# Mutating a minibinder against a cyclic nucleotide-binding domain

A tryptophan projects from a helix of the target, a cyclic nucleotide-binding domain-containing protein from Bradyrhizobium, and meets both helices of a 77-residue minibinder. All structures here, and all verdicts on binding, are computed rather than measured.

Target sequence: MTFEPGNAKTAVQSAWKGLDRRVFPAGATIFAEGELGTIAYILLRGDVTIFVGYGTAQQRALTELKPGQMFGVHALMAGAQRAASAFTKGGCELLAVSEEKLKQKLDEADPFLRYWVDYLSKRIIDLSTQ

Starting binder: SSASLSPEQRREILETLAELLGEIISLISKLKAGAAEEEEEEEEEEDEEEEEAALWAIIFSKIGTANKLLEILEASQ

Computed backbone of the complex, before any changes:
């Protein structure tokens, strides 16, 4: 089933009011592996691909995001370096999510979901540094 | 289960977990967004409850997947 990009954009903007909109041109790197994570993003329109390829000419795509998906959250929540690069082939429109806004949103969520999100984030950090 | 994990397999599982985290957070935000669009509650409140239940089901399914991947990583250490 094909999801309507316009519907995803409206739903996301309703859920995440007041966030800065960012537009990246085709061929842009949104963030690079190794950078400190200071902002998460939500894909509104266009394409974003997550790469690993630390220092090589041959980048490997790991996943392609769908409109409505958030990315870059792990580094932001962990205060850690980006584990992968985010790239847009055709250009994209994003919402920028600060750490403060993310924490605010999670504080409003169901307590089980909030706790589990925090747990998973910490487990990923622990397992990534081993 | 699978054999011991290569460094590459381990990295791919960790990146899959990071992706699931983002997906789950996005779905959680939709729970609030769906409720915010309920100004016509007197007409179709059952539809809103079914849609929210579907979101919860997807969230729990993704949590289950994430837990299995965590177990794989922890067992490989």
């Amino acid at each position: 089933m094909t999801f309507e990009p316009g519907n995803a954009k409206t739903a996301v903007q309703s859920a995440w009011k007041g966030l800065d909109r960012r537009v990246f041109p085709a061929g842009a790197t949104i963030f690079a592996e190794g950078e400190l994570g200071t902002i998460a993003y939500i894909l509104l329109r266009g394409d974003v691909t997550i790469f690993v390829g630390y220092g090589t000419a041959q980048q490997r795509a790991l996943t392609e995001l769908k409109p409505g998906q958030m990315f870059g959250v792990h580094a932001l929540m962990a205060g850690a370096q980006r584990a992968a690069s985010a790239f847009t082939k055709g250009g994209c429109e994003l919402l920028a999510v600060s750490e403060e806004k993310l924490k605010q949103k999670l504080d409003e969520a169901d307590p089980f979901l909030r706790y589990w999100v925090d747990y998973l984030s910490k487990r990923i950090i622990d397992l990534s540094t081993q | 289960s699978s054999a011991s994990l290569s460094p590459e397999q381990r990295r791919e599982i960790l990146e899959t977990l990071a992706e699931l985290l983002g997906e789950i957070i996005s779905l959680i935000s939709k729970l609030k967004a769906g409720a915010a669009e309920e100004e016509e509650e007197e007409e179709e409140e059952e539809d809103e409850e079914e849609e929210e239940a579907a979101l919860w089901a997807i969230i729990f399914s993704k949590i289950g997947t994430a837990n299995k991947l965590l177990e794989i990583l922890e067992a490989s250490q």

That tryptophan, Trp116, shares its helix with target Leu113, Val117, Leu120, Ile124 and Leu127, forming a hydrophobic ridge. Each step mutates the binder, starting from the running best and comparing the result with it.

## Step 1: K32F and W56Y

Incorporating K32F and W56Y is predicted to reduce affinity. On binder helix 1, Lys32 hydrogen-bonds to the backbone of target Glu108; phenylalanine cannot, and lies against target Trp16, Lys105 and Ala109 instead. On helix 2, Tyr56 keeps the tryptophan's contacts with target Asp110 and Leu113 and adds a hydrogen bond to Asp110. The binder also shifts, making the cause hard to isolate. The starting design remains the running best.

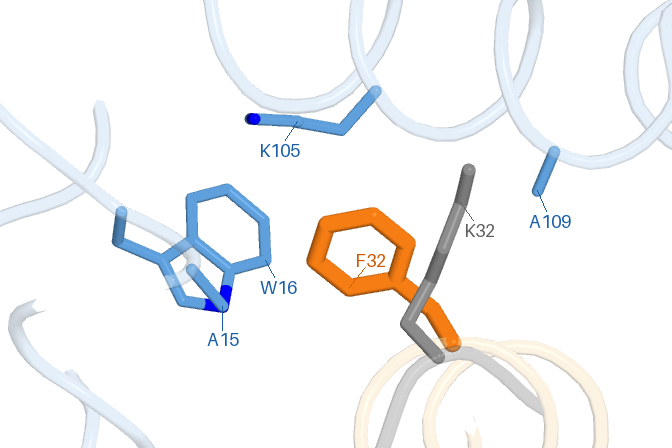
K32F near target Trp16, Lys105 and Ala109, with the old binder overlaid on the new pose (old side chain gray, new orange, target residues blue). The close-ups each come from a single predicted structure, whose polar contacts are dashed; a bond that most other predictions lack is treated as absent in the text.

## Step 2: S29Q and A33S

What S29Q and A33S do to predicted binding is weaken it greatly. On helix 1, Ser29 hydrogen-bonds to target Trp16, while Ala33 has no lasting contact. The variant cannot be placed reliably on the target, perhaps because glutamine is too long to fit beside Trp16. Both mutations are dropped.

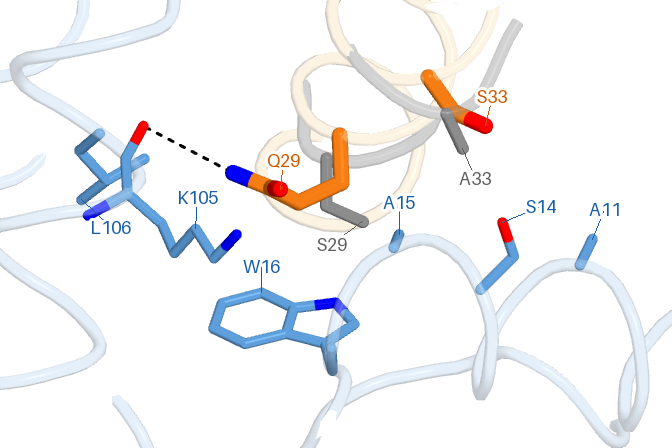
S29Q and A33S near target Ala15, Trp16 and Lys105.

## Step 3: I63D and A66V

The computed reading of I63D with A66V is a probable large loss in affinity. Both original helix 2 residues rest against target Trp116, and no dependable binding arrangement emerges once they change. Burying aspartate's charge is a plausible cost, though valine may also crowd the ring. Neither is kept.

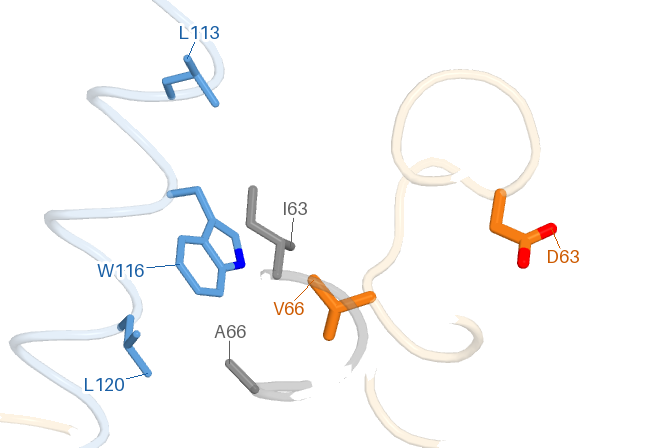
I63D and A66V, overlaid on the earlier design's pose, near target Leu113, Trp116 and Leu120.

## Step 4: S29A

Consider S29A, which improves modelled binding. Alanine gives up serine's hydrogen bond to target Trp16 but stays against that residue. Along helix 1, binder Leu21 gains contact with target Val73, and binder Ile25 with target Leu102. A small, helix-favoring side chain apparently seats this segment better than a polar one. S29A enters the running best.

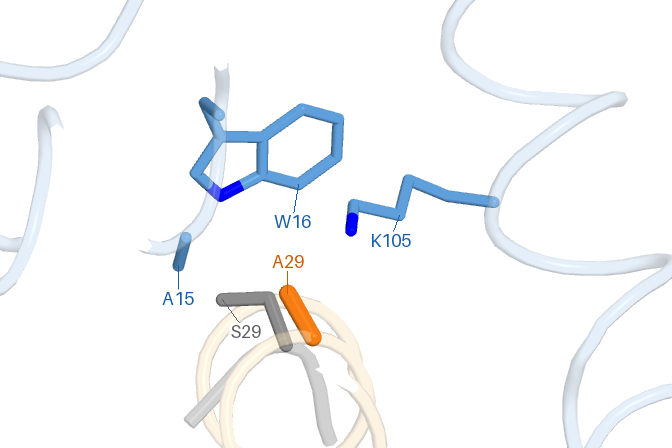
S29A beside target Ala15, Trp16 and Lys105.

## Step 5: S26Y and L31W

On this target, S26Y with L31W brings a severe predicted impairment. On helix 1, Ser26 hydrogen-bonds to the backbone of target Met70, and Leu31 only grazes target Leu113. The variant's placement is uncertain, but a serine so near the target backbone may leave no room for a ring. The pair is discarded.

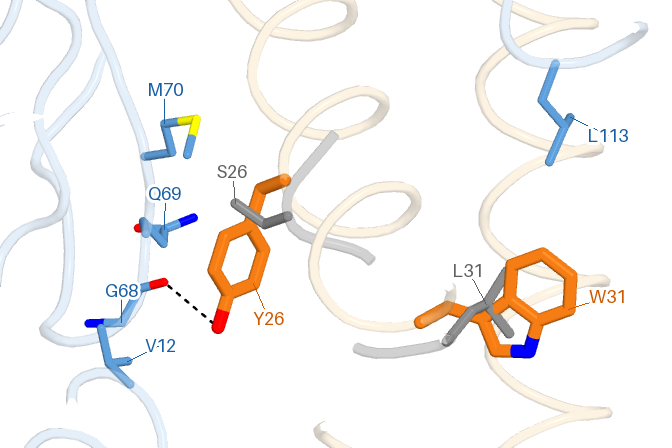
S26Y and L31W with target Gly68, Gln69, Met70 and Leu113.

## Step 6: A18F and E19Q

Where A18F and E19Q are made, the binder's predicted affinity climbs. Ala18, on helix 1, scarcely reaches target His74 and Ile124, whereas phenylalanine packs against both. Its neighbor Gln19 loses glutamate's hydrogen bond to target Thr63. Filling space at position 18 seems the likelier benefit, although this step does not separate the mutations. Both are carried forward.

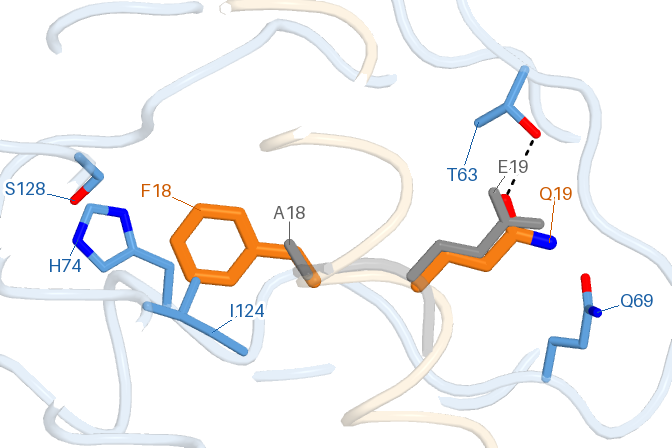
A18F and E19Q near target Thr63, Gln69, His74 and Ile124.

## Step 7: A54S

Incorporating A54S is expected to leave affinity about the same. Neither alanine nor serine at this helix 2 position makes lasting contact with the target, so the added hydroxyl presumably has little to offer. The running best retains Ala54.

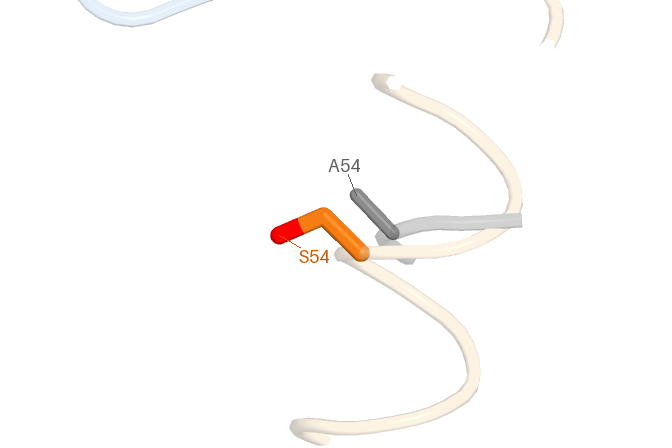
A54S, with no target residue close enough to be drawn.

## Step 8: F18H and F60L

What F18H and F60L do to modelled binding is weaken it. His18 keeps contact with target Ile124 but loses target His74. On helix 2, Leu60 keeps target Phe112 but loses target Leu113. Each replacement covers less of the site than phenylalanine, so either could contribute. Both phenylalanines stay.

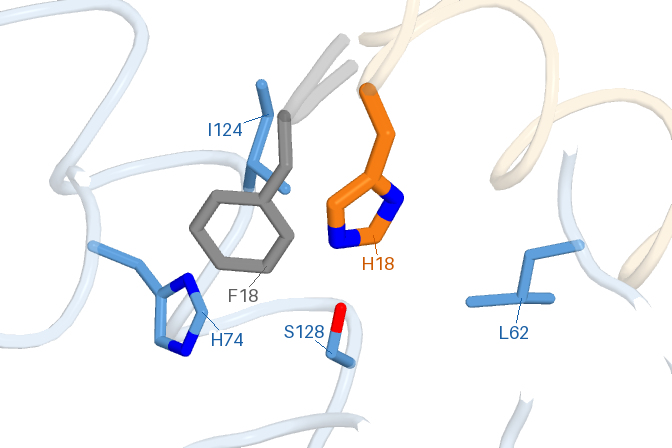
F18H near target Leu62, His74, Ile124 and Ser128.

## Step 9: L14A and L21V

For L14A with L21V, the prediction reads as a large loss in affinity. On helix 1, Leu14 lies against target Leu127 and Ser128, while alanine makes only glancing contacts. Leu21 reaches target Met77, Val117, Ser121 and Ile124; valine exchanges these for target Leu120. The shorter side chains probably leave the ridge poorly covered, and both leucines are retained.

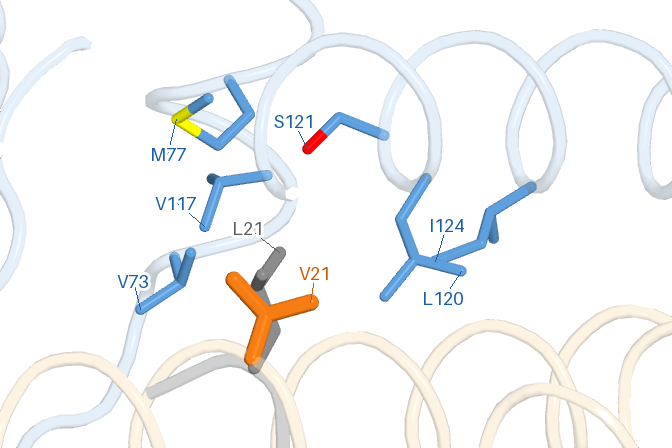
L21V among target Met77, Val117, Leu120, Ser121 and Ile124.

## Step 10: E15Y and L70W

Consider E15Y with L70W, which sharply worsens predicted binding. Glu15, on helix 1, rests against target Leu62, and Leu70, on helix 2, against target Arg123 and Ile124. The larger rings may not fit, but without a trustworthy model of the complex, contacts cannot settle the cause. Neither mutation is kept.

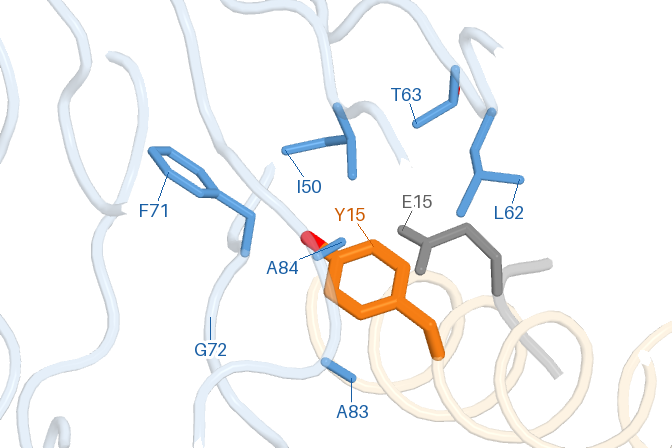
E15Y near target Leu62, Thr63, Ala83 and Ala84.

## Step 11: A29R and I63Y

The expected effect of A29R and I63Y on binding is a major impairment. Binder Ala29 sits against target Trp16 and Lys105, and binder Ile63 against target Trp116 and Leu120. The variant finds no convincing placement. Arginine, like glutamine earlier, may be too large for position 29, though both come with a second mutation. The running best stands.

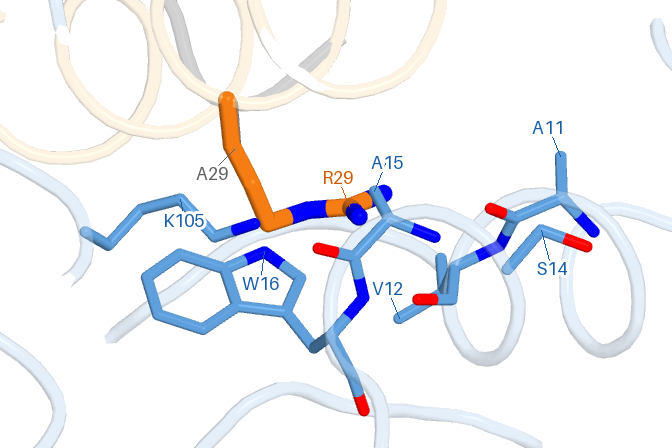
A29R, overlaid on the earlier design's pose, near target Ala15, Trp16 and Lys105.

## Step 12: L21E and N67F

Where L21E and N67F are made, computed affinity falls steeply. Glu21 hydrogen-bonds to target His74 and Ser121 but abandons leucine's contacts with target Met77 and Val117. On helix 2, Phe67 trades asparagine's hydrogen bond to target Arg123 for contact with target Tyr119. The new hydrogen bonds may not repay the cost of burying a carboxylate. Both mutations are dropped.

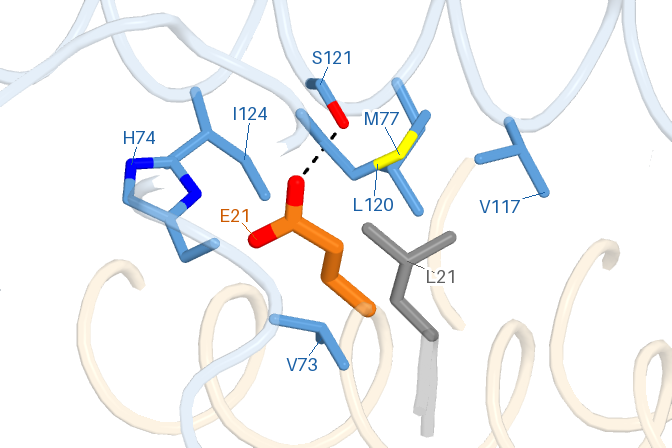
L21E among target His74, Met77, Val117 and Ser121.

## Step 13: W56Y and N67E

Incorporating W56Y and N67E is predicted to boost affinity. Tyr56 preserves contact with target Leu113 and hydrogen-bonds to target Asp110, which tryptophan simply lay against. Glu67 loses the hydrogen bond to target Arg123 and settles against target Trp116. Neither mutation earns sole credit, but the result suggests that K32F is the liability in step 1. W56Y and N67E join the running best.

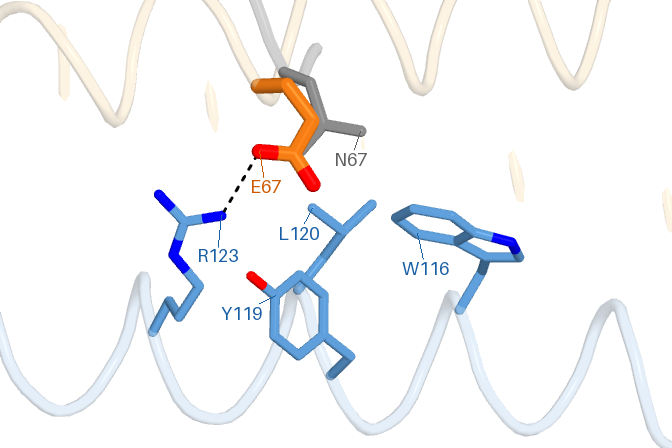
N67E near target Trp116, Tyr119, Leu120 and Arg123.

## Step 14: R11E and I58Q

The computed verdict on R11E with I58Q is probably no real difference. On helix 1, Glu11 loses arginine's salt bridge to target Glu33, while position 58, on helix 2, has no steady partner before or after. The bridge from binder Glu8 to target Arg60 also disappears, suggesting that these charge pairs contribute little. The running best is unchanged.

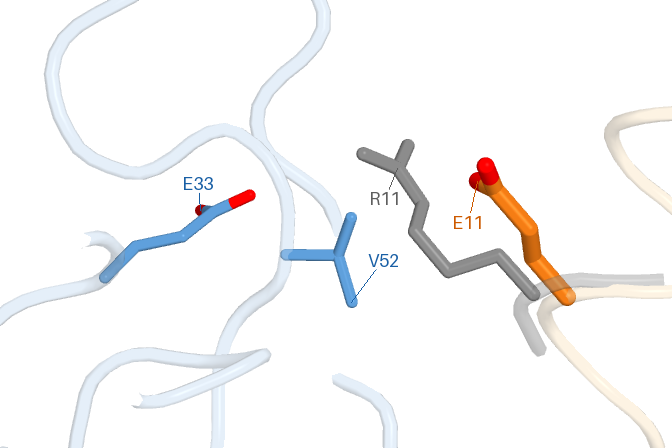
R11E with target Glu33 and Val52.

## Step 15: L17R and S26G

Consider L17R with S26G, which greatly worsens modelled binding. On helix 1, Arg17 still touches target Ile124, as leucine does, but brings charge to the hydrophobic ridge. Gly26 loses serine's hydrogen bonds to the backbone of target Gly68 and Met70, and may loosen the helix. Either could be costly, and neither is kept.

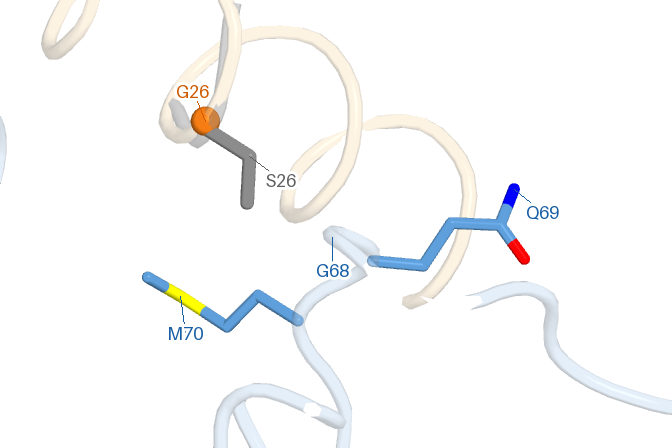
S26G beside target Gly68, Gln69 and Met70.

## Step 16: F18S

On this target, F18S is a predicted impairment. In the running best, Phe18 spans target Val73, His74, Ile124, Ile125 and Ser128; serine merely brushes His74 and Ile124. This single mutation supports the inference from step 6 that the ring usefully fills space. Phe18 stays.

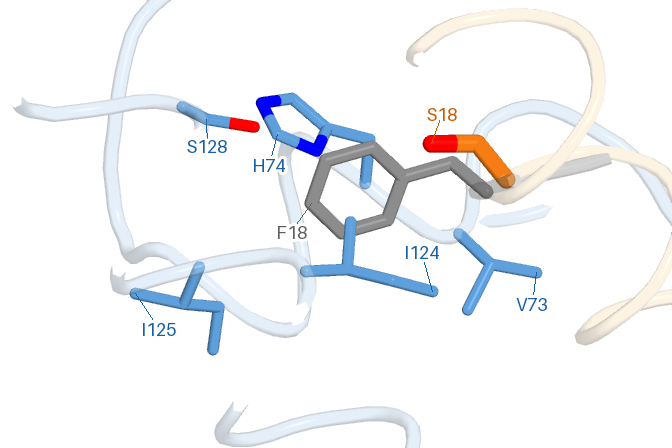
F18S among target Val73, His74, Ile124, Ile125 and Ser128.

## The final design

The overall best is the design from step 13, carrying A18F, E19Q, S29A, W56Y and N67E. It is predicted to bind far better than the starting design, and its interface is modelled with confidence.

Final binder: SSASLSPEQRREILETLFQLLGEIISLIAKLKAGAAEEEEEEEEEEDEEEEEAALYAIIFSKIGTAEKLLEILEASQ

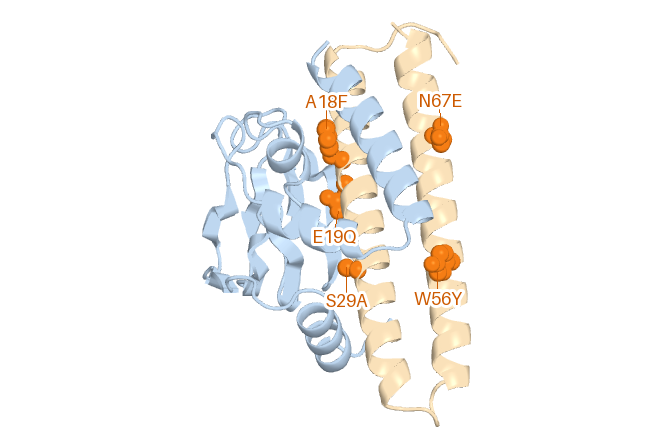
The final complex, with the target pale blue, the binder pale orange and side chains that differ from the start as orange spheres.

## What this target wants

On binder helix 1, the predictions favor substantial hydrophobic side chains along the target's ridge: phenylalanine at 18 and leucines at 14, 17 and 21. Farther along they favor small residues, with Ser26 bonding to the target backbone and Ala29 against target Trp16, followed by Lys32 reaching the backbone of target Glu108.

On helix 2, they favor Tyr56 together with Glu67, and hydrophobic packing from Phe60, Ile63 and Leu70. The evidence is cleanest at positions 18 and 29, since the other preferences rest on paired mutations.

The predictions disfavor designs that put charge at binder positions 17, 21 or 63, shorten the side chains at 14, 18 or 21, or add bulk at 15, 26, 29, 66 or 70. At this site, a snug nonpolar fit can apparently be worth more than an extra hydrogen bond.